The binder covered a mostly helical face of a DUF6966 domain-containing protein from Pseudomonas, where exposed hydrophobic side chains lay among charged ones. The binder was a nanobody, and both chains are numbered sequentially, without an antibody numbering scheme.

Target: MTFDVENSRAIRDVASQMIILLIDGGAGEWGRTLVLQVRNLDSDPESVASNILSMYSGMGSLNDVVLSKDGKILKKENDNLDDLRERLYQLCL

Starting nanobody: DVQLQASGGGSVQAGGSLRLSCVASQNLSRDTFLGWYRQVPGSQRERVALIASSTTYYAGSVEGRFTISRDNAKNSIYLQMNNLKPEDSAVYYCRAVDDGDYWGQGTQVTVSS

A model of the two together, with the target as the first chain:
């Protein structure tokens, strides 16, 4: 893995879009976790990438998040999250 | 604990403008999630405009009319509201999400026909 300005910028862009979806889609704790990781991205990008990858591990992980509001599944938002979630994983490898 | 103080609400005629301000009690990181939400009595709080690091979001009903911005030097978040409509009448709340999730106390916006 190479961590340069372009890679860090890509991680920030994808994570930022995910943060919006997570905070208002009933997954606020995951959203806050990503906010804190993005905050450290300029100073410690390799640690941030490692921490983000660990969020995909295990049952109840970021992979298992389903966005909902008032008991309704947010279909379009979940489709967007699926794409962003995969892209973020690949960027942090 | 971060406190957010919202201000700038008021009464205005349709077509008018208002600028909402929200001042944080502590420094806000450039990567802090920031937002403006609004709520009409009896309805759920809805998203109006959000900033998350390098991404902004606007509700479709306000796009092109409202602009969210931040001034990190002043620990402030703004919402410029132009071409206001009666359906924009609501209590507007600012929000900041970092290691915690903080809400302002709200400021009333009333738009008359």
């Amino acid at each position: 893995m190479t961590f340069d300005v372009e890679n860090s910028r890509a991680i920030r862009d994808v994570a930022s879009q995910m943060i919006i979806l997570l905070i208002d889609g009933g997954a606020g704790e995951w959203g806050r976790t990503l906010v804190l990781q993005v905050r450290n991205l300029d100073s410690d990008p390799e640690s941030v990438a490692s921490n983000i990858l660990s969020m995909y591990s295990g049952m109840g992980s970021l992979n298992d998040v389903v966005l909902s509001k008032d008991g309704k599944i947010l279909k379009k938002e979940n489709d967007n999250l699926d794409d962003l979630r995969e892209r973020l994983y690949q960027l942090c490898l | 604990d971060v406190q957010l103080q919202a201000s700038g609400g008021g009464s205005v005629q349709a077509g008018g403008s208002l600028r909402l301000s929200c001042v944080a009690s502590q420094n806000l990181s450039r990567d802090t999630f920031l937002g403006w939400y609004r709520q009409v009595p009896g309805s759920q709080r809805e998203r109006v405009a959000l900033i998350a690091s390098s991404t902004t979001y606007y509700a479709g009903s306000v796009e092109g009319r409202f602009t969210i911005s931040r001034d990190n030097a002043k620990n402030s978040i703004y919402l410029q509201m132009n071409n206001l409509k009666p359906e924009d009448s609501a209590v507007y709340y600012c929000r900041a999400v970092d290691d915690g999730d903080y809400w302002g106390q709200g400021t009333q916006v009333t738009v008359s026909s």

On the target, I19, I20 and I23 formed a hydrophobic patch, with S16, Q17 and acidic D24 alongside. A neighboring helical stretch presented R32, V35, V38, R39 and D42, and R12 added another positive charge. All structures and outcomes here were computed from models of the interface, and none was measured. Each mutant carried one substitution and was compared with the working design, the best sequence up to that point.

## Mutant 1: T55I

Consider T55I in CDR2, which worsened predicted binding. Threonine had rested against the target's S16, Q17 and I20, whereas isoleucine kept only S16. Neighboring binder residue S54 also lost its backbone hydrogen bond to S16. The larger side chain may have fitted this partly polar spot poorly.

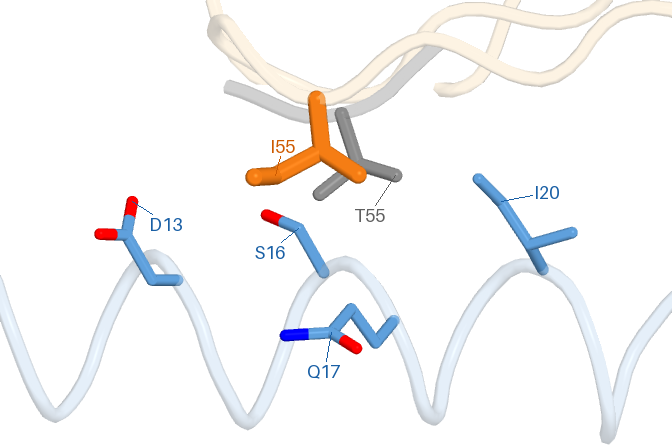
T55I near target D13, S16, Q17 and I20, with the old side chain gray, the new one orange and target residues blue. In every panel, a dashed line is a polar contact in that particular model; the description keeps to bonds found in a majority of the models.

## Mutant 2: R30Y

Logged R30Y in CDR1. Predicted affinity for the target: much worse. Arginine had only grazed the target's D42, and tyrosine grazed R12 instead. Losing a positive charge near D42 may have mattered, though such faint contacts hardly explained so large a drop.

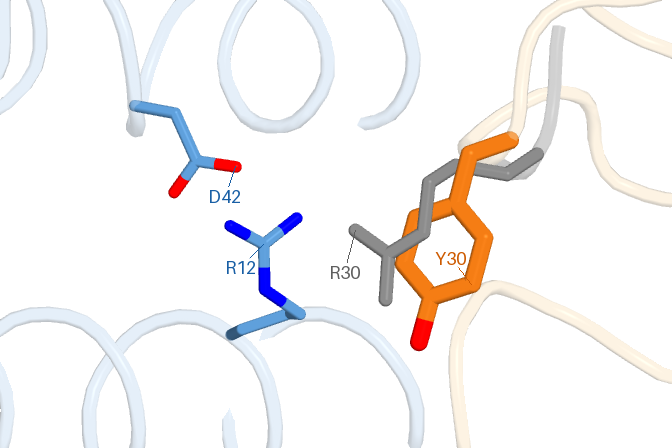
R30Y with target R12 and D42.

## Mutant 3: T55W

In the T55W variant, the modelled interaction was weakened. Tryptophan hydrogen-bonded to the target's S16 and reached I19, I20 and V35. However, the nanobody shifted, and its D31 lost a salt bridge to target R12. Making room for the ring apparently cost more than the new contacts returned.

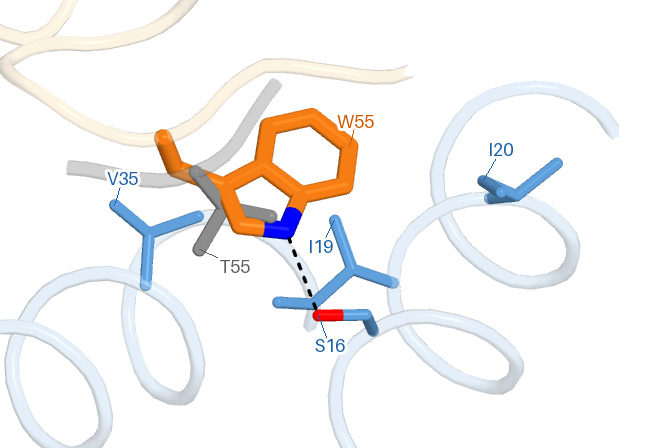
T55W with target S16, I19, I20 and V35, the old binder laid onto the new pose.

## Mutant 4: D31L

Benchmarked against the working design, the CDR1 mutant D31L ranked lower for predicted binding. Aspartate had paired with the target's R12 and lain against V38 and R39, while leucine found no stable contact. A site flanked by arginines probably suited a carboxylate better than a hydrocarbon.

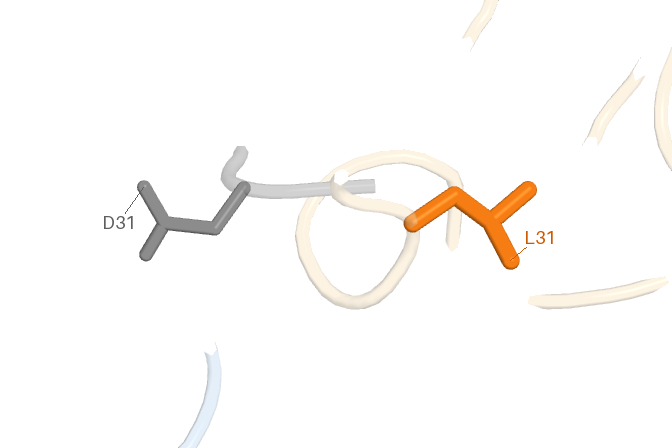
D31L, the old binder laid onto the new pose, with no target residue close enough to be drawn.

## Mutant 5: D101Y

Consider D101Y in CDR3, which sharply worsened predicted binding. The aspartate had made no lasting contact with the target, yet with tyrosine the complex could not be modelled reliably. The contacts offered no explanation, although an effect on loop shape was possible.

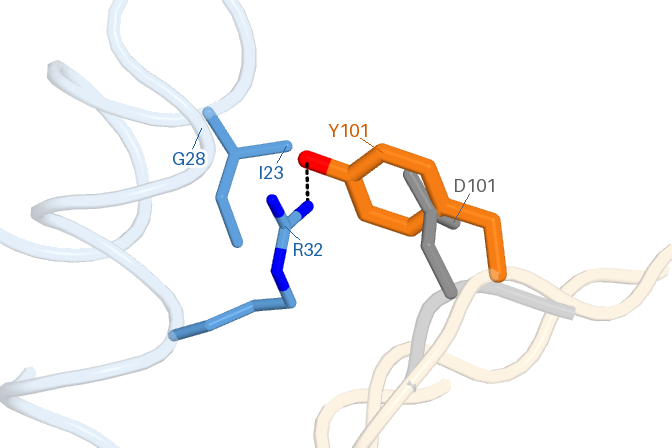
D101Y with target I23, G28 and R32.

## Mutant 6: D31E

Logged D31E. Predicted affinity: worsened. Glutamate still touched the target's V38 and R39, but it lost the salt bridge to R12 and brought its charge close to acidic D42. Together with D31L, this suggested that the position needed both the charge and the short reach of aspartate.

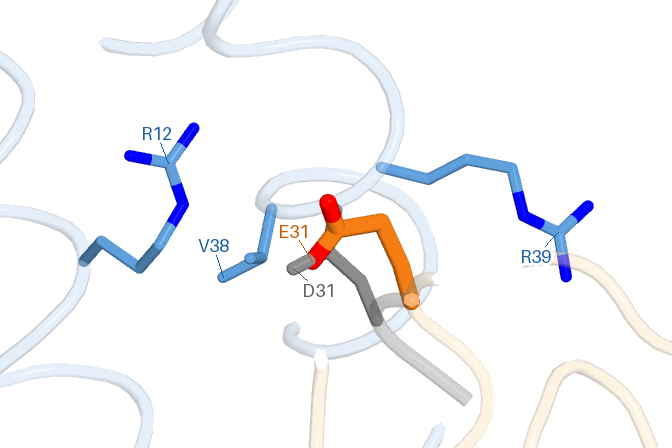
D31E with target R12, V38 and R39.

## Mutant 7: A52V

In the CDR2 variant A52V, the modelled interaction was strengthened. Valine met the same target residues as alanine, S16, I19 and I20, and its extra methyl groups probably filled the hydrophobic space better. Binder S53 gained contact with target R12. The improvement came despite lost backbone hydrogen bonds to S16 and a lost salt bridge from binder R95 to target D24. A52V entered the working design.

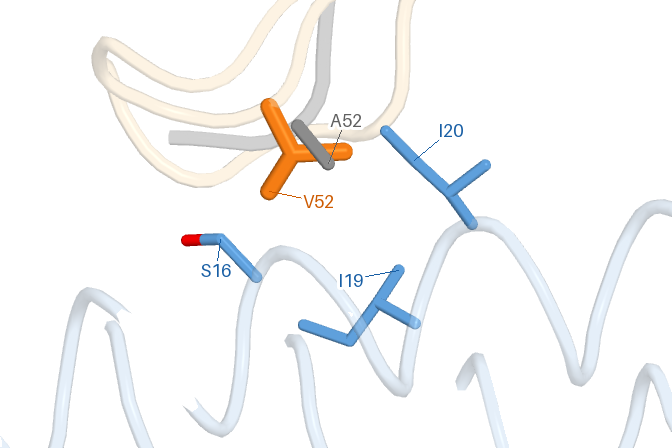
A52V with target S16, I19 and I20.

## Mutant 8: R95S

Against the updated working design, the CDR3 mutant R95S ranked far lower for predicted binding. By then the arginine only brushed the target's I23, but serine left the nanobody without a dependable placement. The long side chain may have supported CDR3 or offset the charge of target D24 even without a salt bridge.

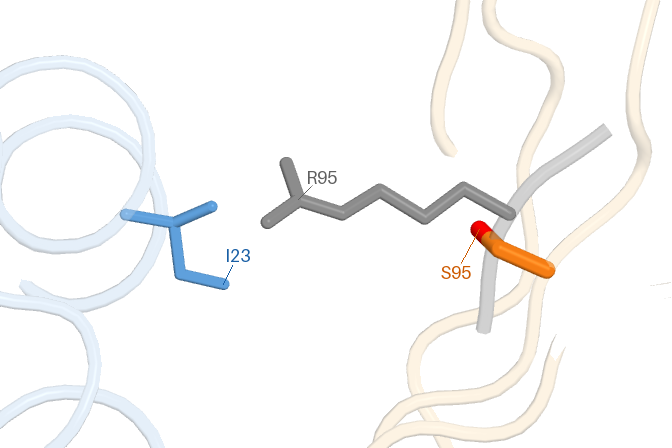
R95S with target I23.

## Mutant 9: T32Y

Consider T32Y in CDR1, which reduced predicted binding. Threonine had skimmed the target's V35, and tyrosine leaned on R39 instead. Meanwhile binder S29 lost contact with R39, and binder R30 lost the salt bridge it now made to target D42. The ring seemed to gain its contact at its neighbors' expense.

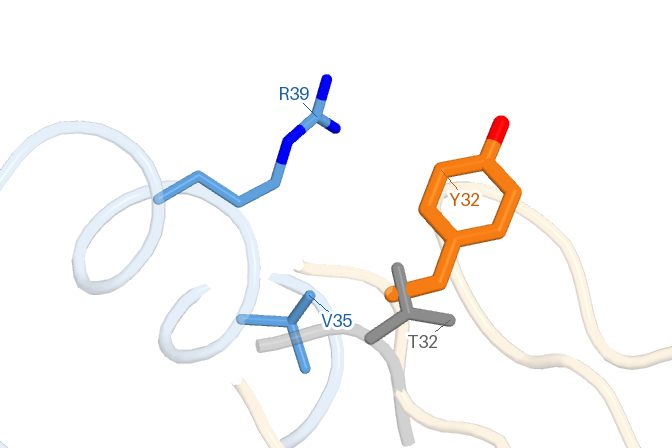
T32Y with target V35 and R39.

## Mutant 10: R30M

Logged R30M. Predicted affinity: greatly worsened. In the working design, arginine lay against the target's R12, despite their like charges, and paired with D42. Methionine, long but neutral, held neither contact. As with R30Y, the result pointed to a role for the positive charge.

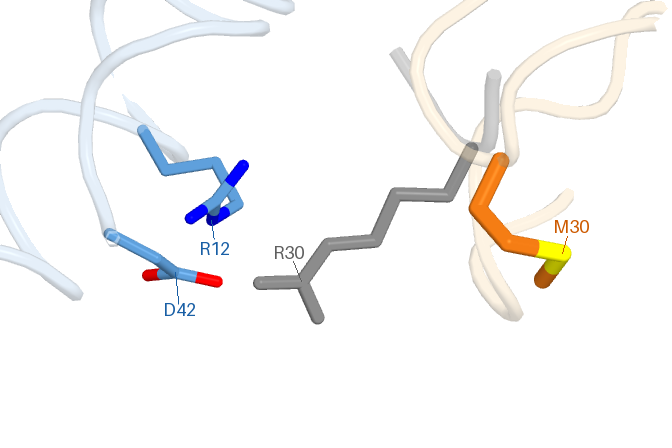
R30M with target R12 and D42.

## Mutant 11: F33L

In the CDR1 variant F33L, the modelled interaction was greatly weakened. Leucine touched the target's I19, I20 and I23 just as phenylalanine had, and salt bridges even appeared elsewhere. The contacts alone did not explain the loss, but the broad aromatic ring probably covered the isoleucines more completely.

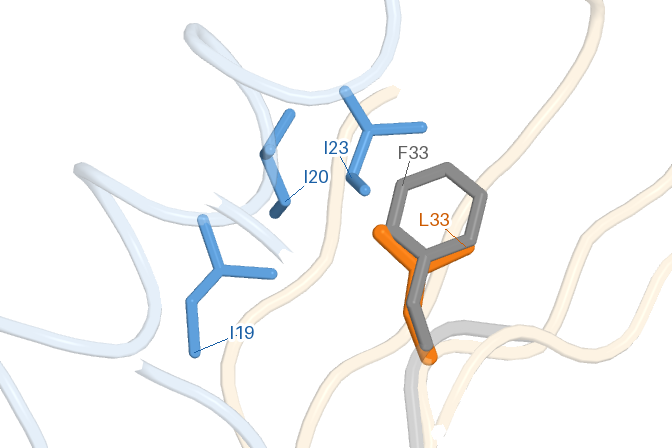
F33L with target I19, I20 and I23.

## Mutant 12: D98W

Compared with the working design, the CDR3 mutant D98W ranked far lower for predicted binding. Aspartate had lightly touched the target's R32, V35, L36 and R39, whereas tryptophan settled against R39. Its bulk may have been hard to accommodate between the loop and the helix.

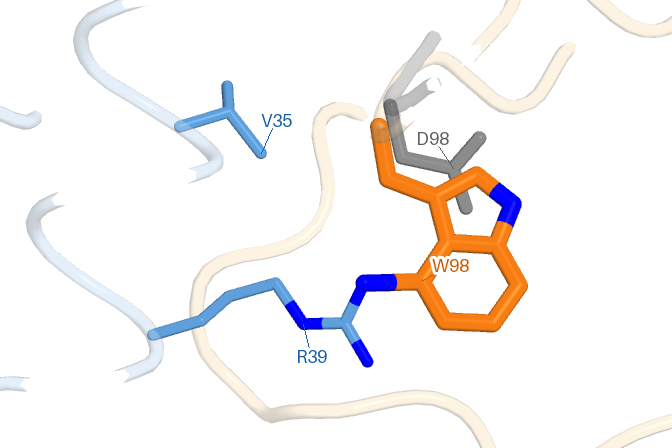
D98W with target V35 and R39.

## Mutant 13: Y57K

Consider Y57K in CDR2, which improved predicted binding. Lysine preserved tyrosine's contact with the target's I20 and added a salt bridge to D24. It likely suited this border because its hydrocarbon stem could lie on the isoleucine while its amine reached the acid. Y57K joined A52V in the working design.

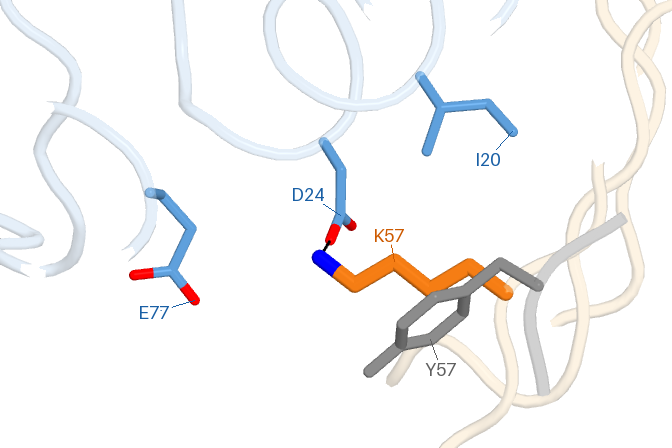
Y57K with target I20, D24 and E77.

## Mutant 14: V97Q

Logged V97Q in CDR3. Predicted affinity: much worse. Valine had nestled against the target's I23 and R32, and with glutamine no trustworthy binding arrangement emerged. A longer, polar side chain was probably a poor match for this edge of the hydrophobic patch.

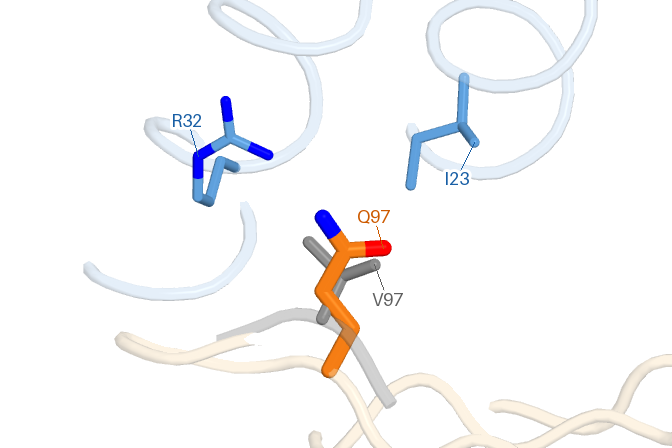
V97Q with target I23 and R32.

## Mutant 15: T55A

In the T55A variant, the modelled interaction was roughly preserved. Alanine kept the target's Q17 and traded I20 for S16, while binder K57 gained a salt bridge to target E77. Threonine's hydroxyl appeared dispensable, but with no clear gain the substitution was not carried forward.

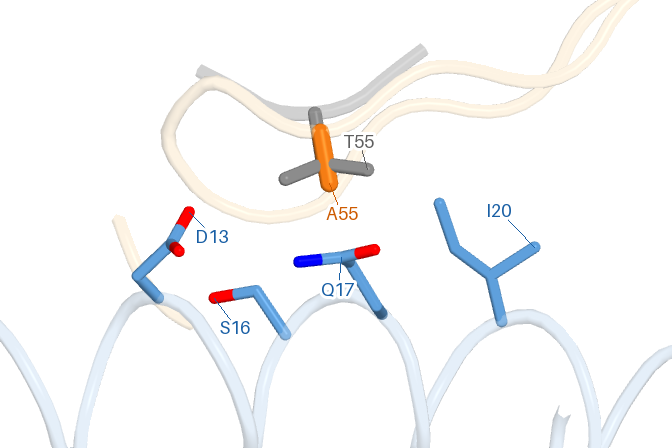
T55A with target D13, S16, Q17 and I20.

## Mutant 16: G100F

Benchmarked against the working design, the CDR3 mutant G100F ranked about equally for predicted binding. Glycine and phenylalanine both made only glancing contact with the target's R32, so the ring probably stayed outside the interface. Glycine was retained.

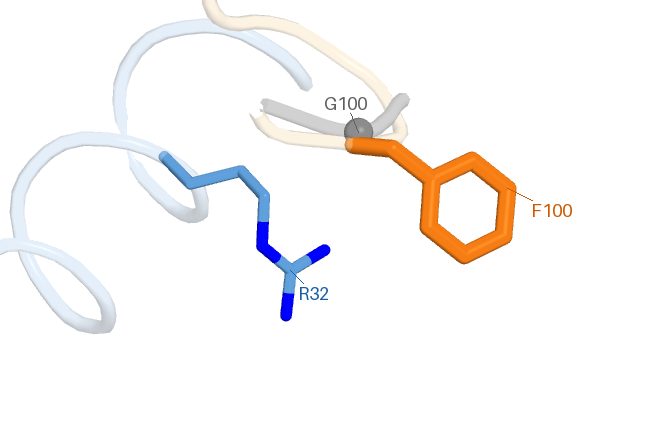
G100F with target R32.

## Mutant 17: T55S

Consider T55S, which left predicted binding about the same. Serine kept the target's Q17, gave up I20 and hydrogen-bonded to S16. Threonine stayed. Size seemed to matter most here, since alanine and serine were tolerated while isoleucine and tryptophan, tried on the starting sequence, were not.

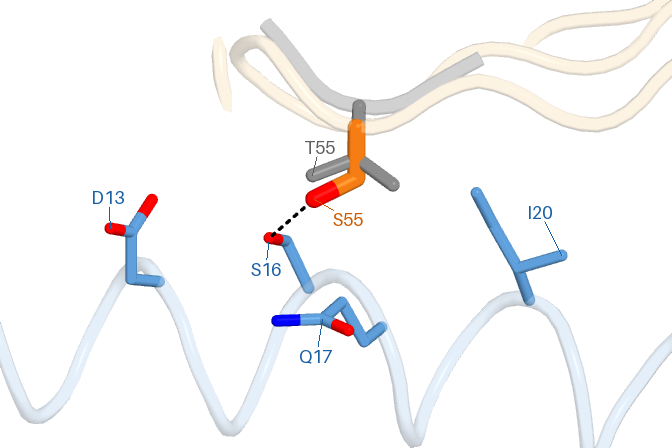
T55S with target D13, S16, Q17 and I20.

## Mutant 18: D98S

Logged D98S. Predicted affinity: about maintained. Aspartate had by now formed a backbone hydrogen bond to the target's R32, whereas serine only skirted R32, V35, L36 and R39. This suggested that tryptophan's earlier penalty came from bulk more than from lost charge. Aspartate was kept.

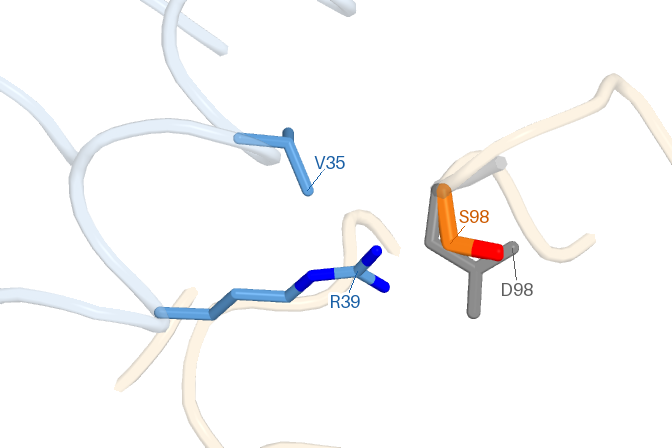
D98S with target V35 and R39.

## Mutant 19: G100R

In the G100R variant, the modelled interaction was essentially preserved. Like glycine, arginine scarcely reached the target's R32, and their like charges brought no evident penalty. This again suggested an exposed position, and the working design was left unchanged.

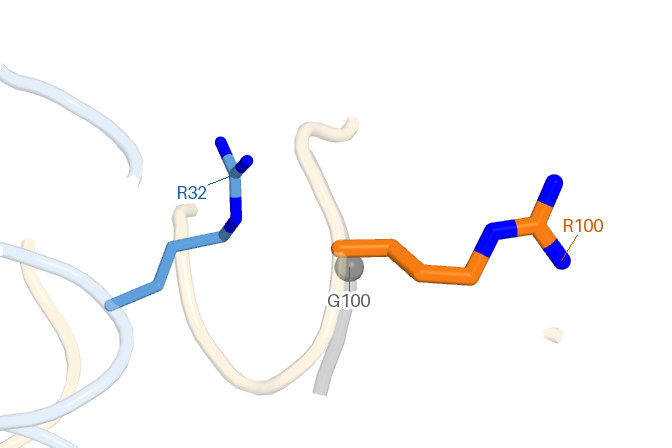
G100R with target R32.

## What the predictions favored

The best design carried A52V and Y57K. Its predicted binding was far better than that of the starting nanobody, and its interface was modelled with confidence.

Final nanobody: DVQLQASGGGSVQAGGSLRLSCVASQNLSRDTFLGWYRQVPGSQRERVALIVSSTTKYAGSVEGRFTISRDNAKNSIYLQMNNLKPEDSAVYYCRAVDDGDYWGQGTQVTVSS

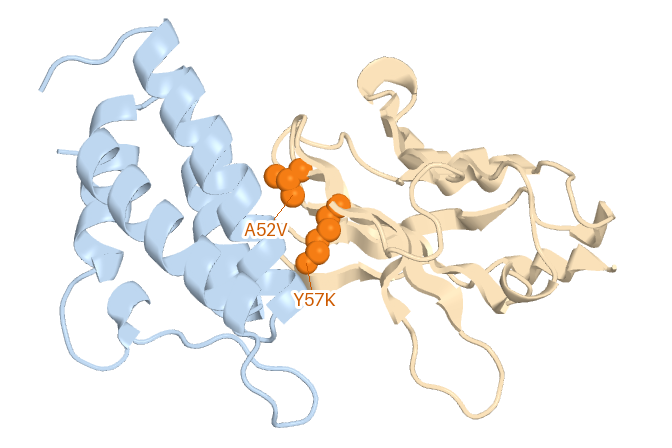
The whole final complex, with the target pale blue, the binder pale orange and the side chains that differ from the start shown as orange spheres.

The predictions favored close hydrophobic coverage of the target's I19, I20 and I23. The binder supplied this with an aromatic ring at position 33 and compact, branched valines at 52 and 97. Around that core they favored matched charges: binder K57 toward target D24, which framework R47 also paired with, binder D31 toward target R12, and binder R30 toward target D42. Binder R95 and D101 were worth keeping despite little direct contact in the working design.

Binder positions 55 and 98 suited small side chains, while 100 accepted large ones without benefit. The changes to avoid, by these predictions, were added bulk at 32, 55 or 98, a smaller aliphatic residue at 33, a polar one at 97, loss of the charge at 30 or 31, and a longer acid at 31.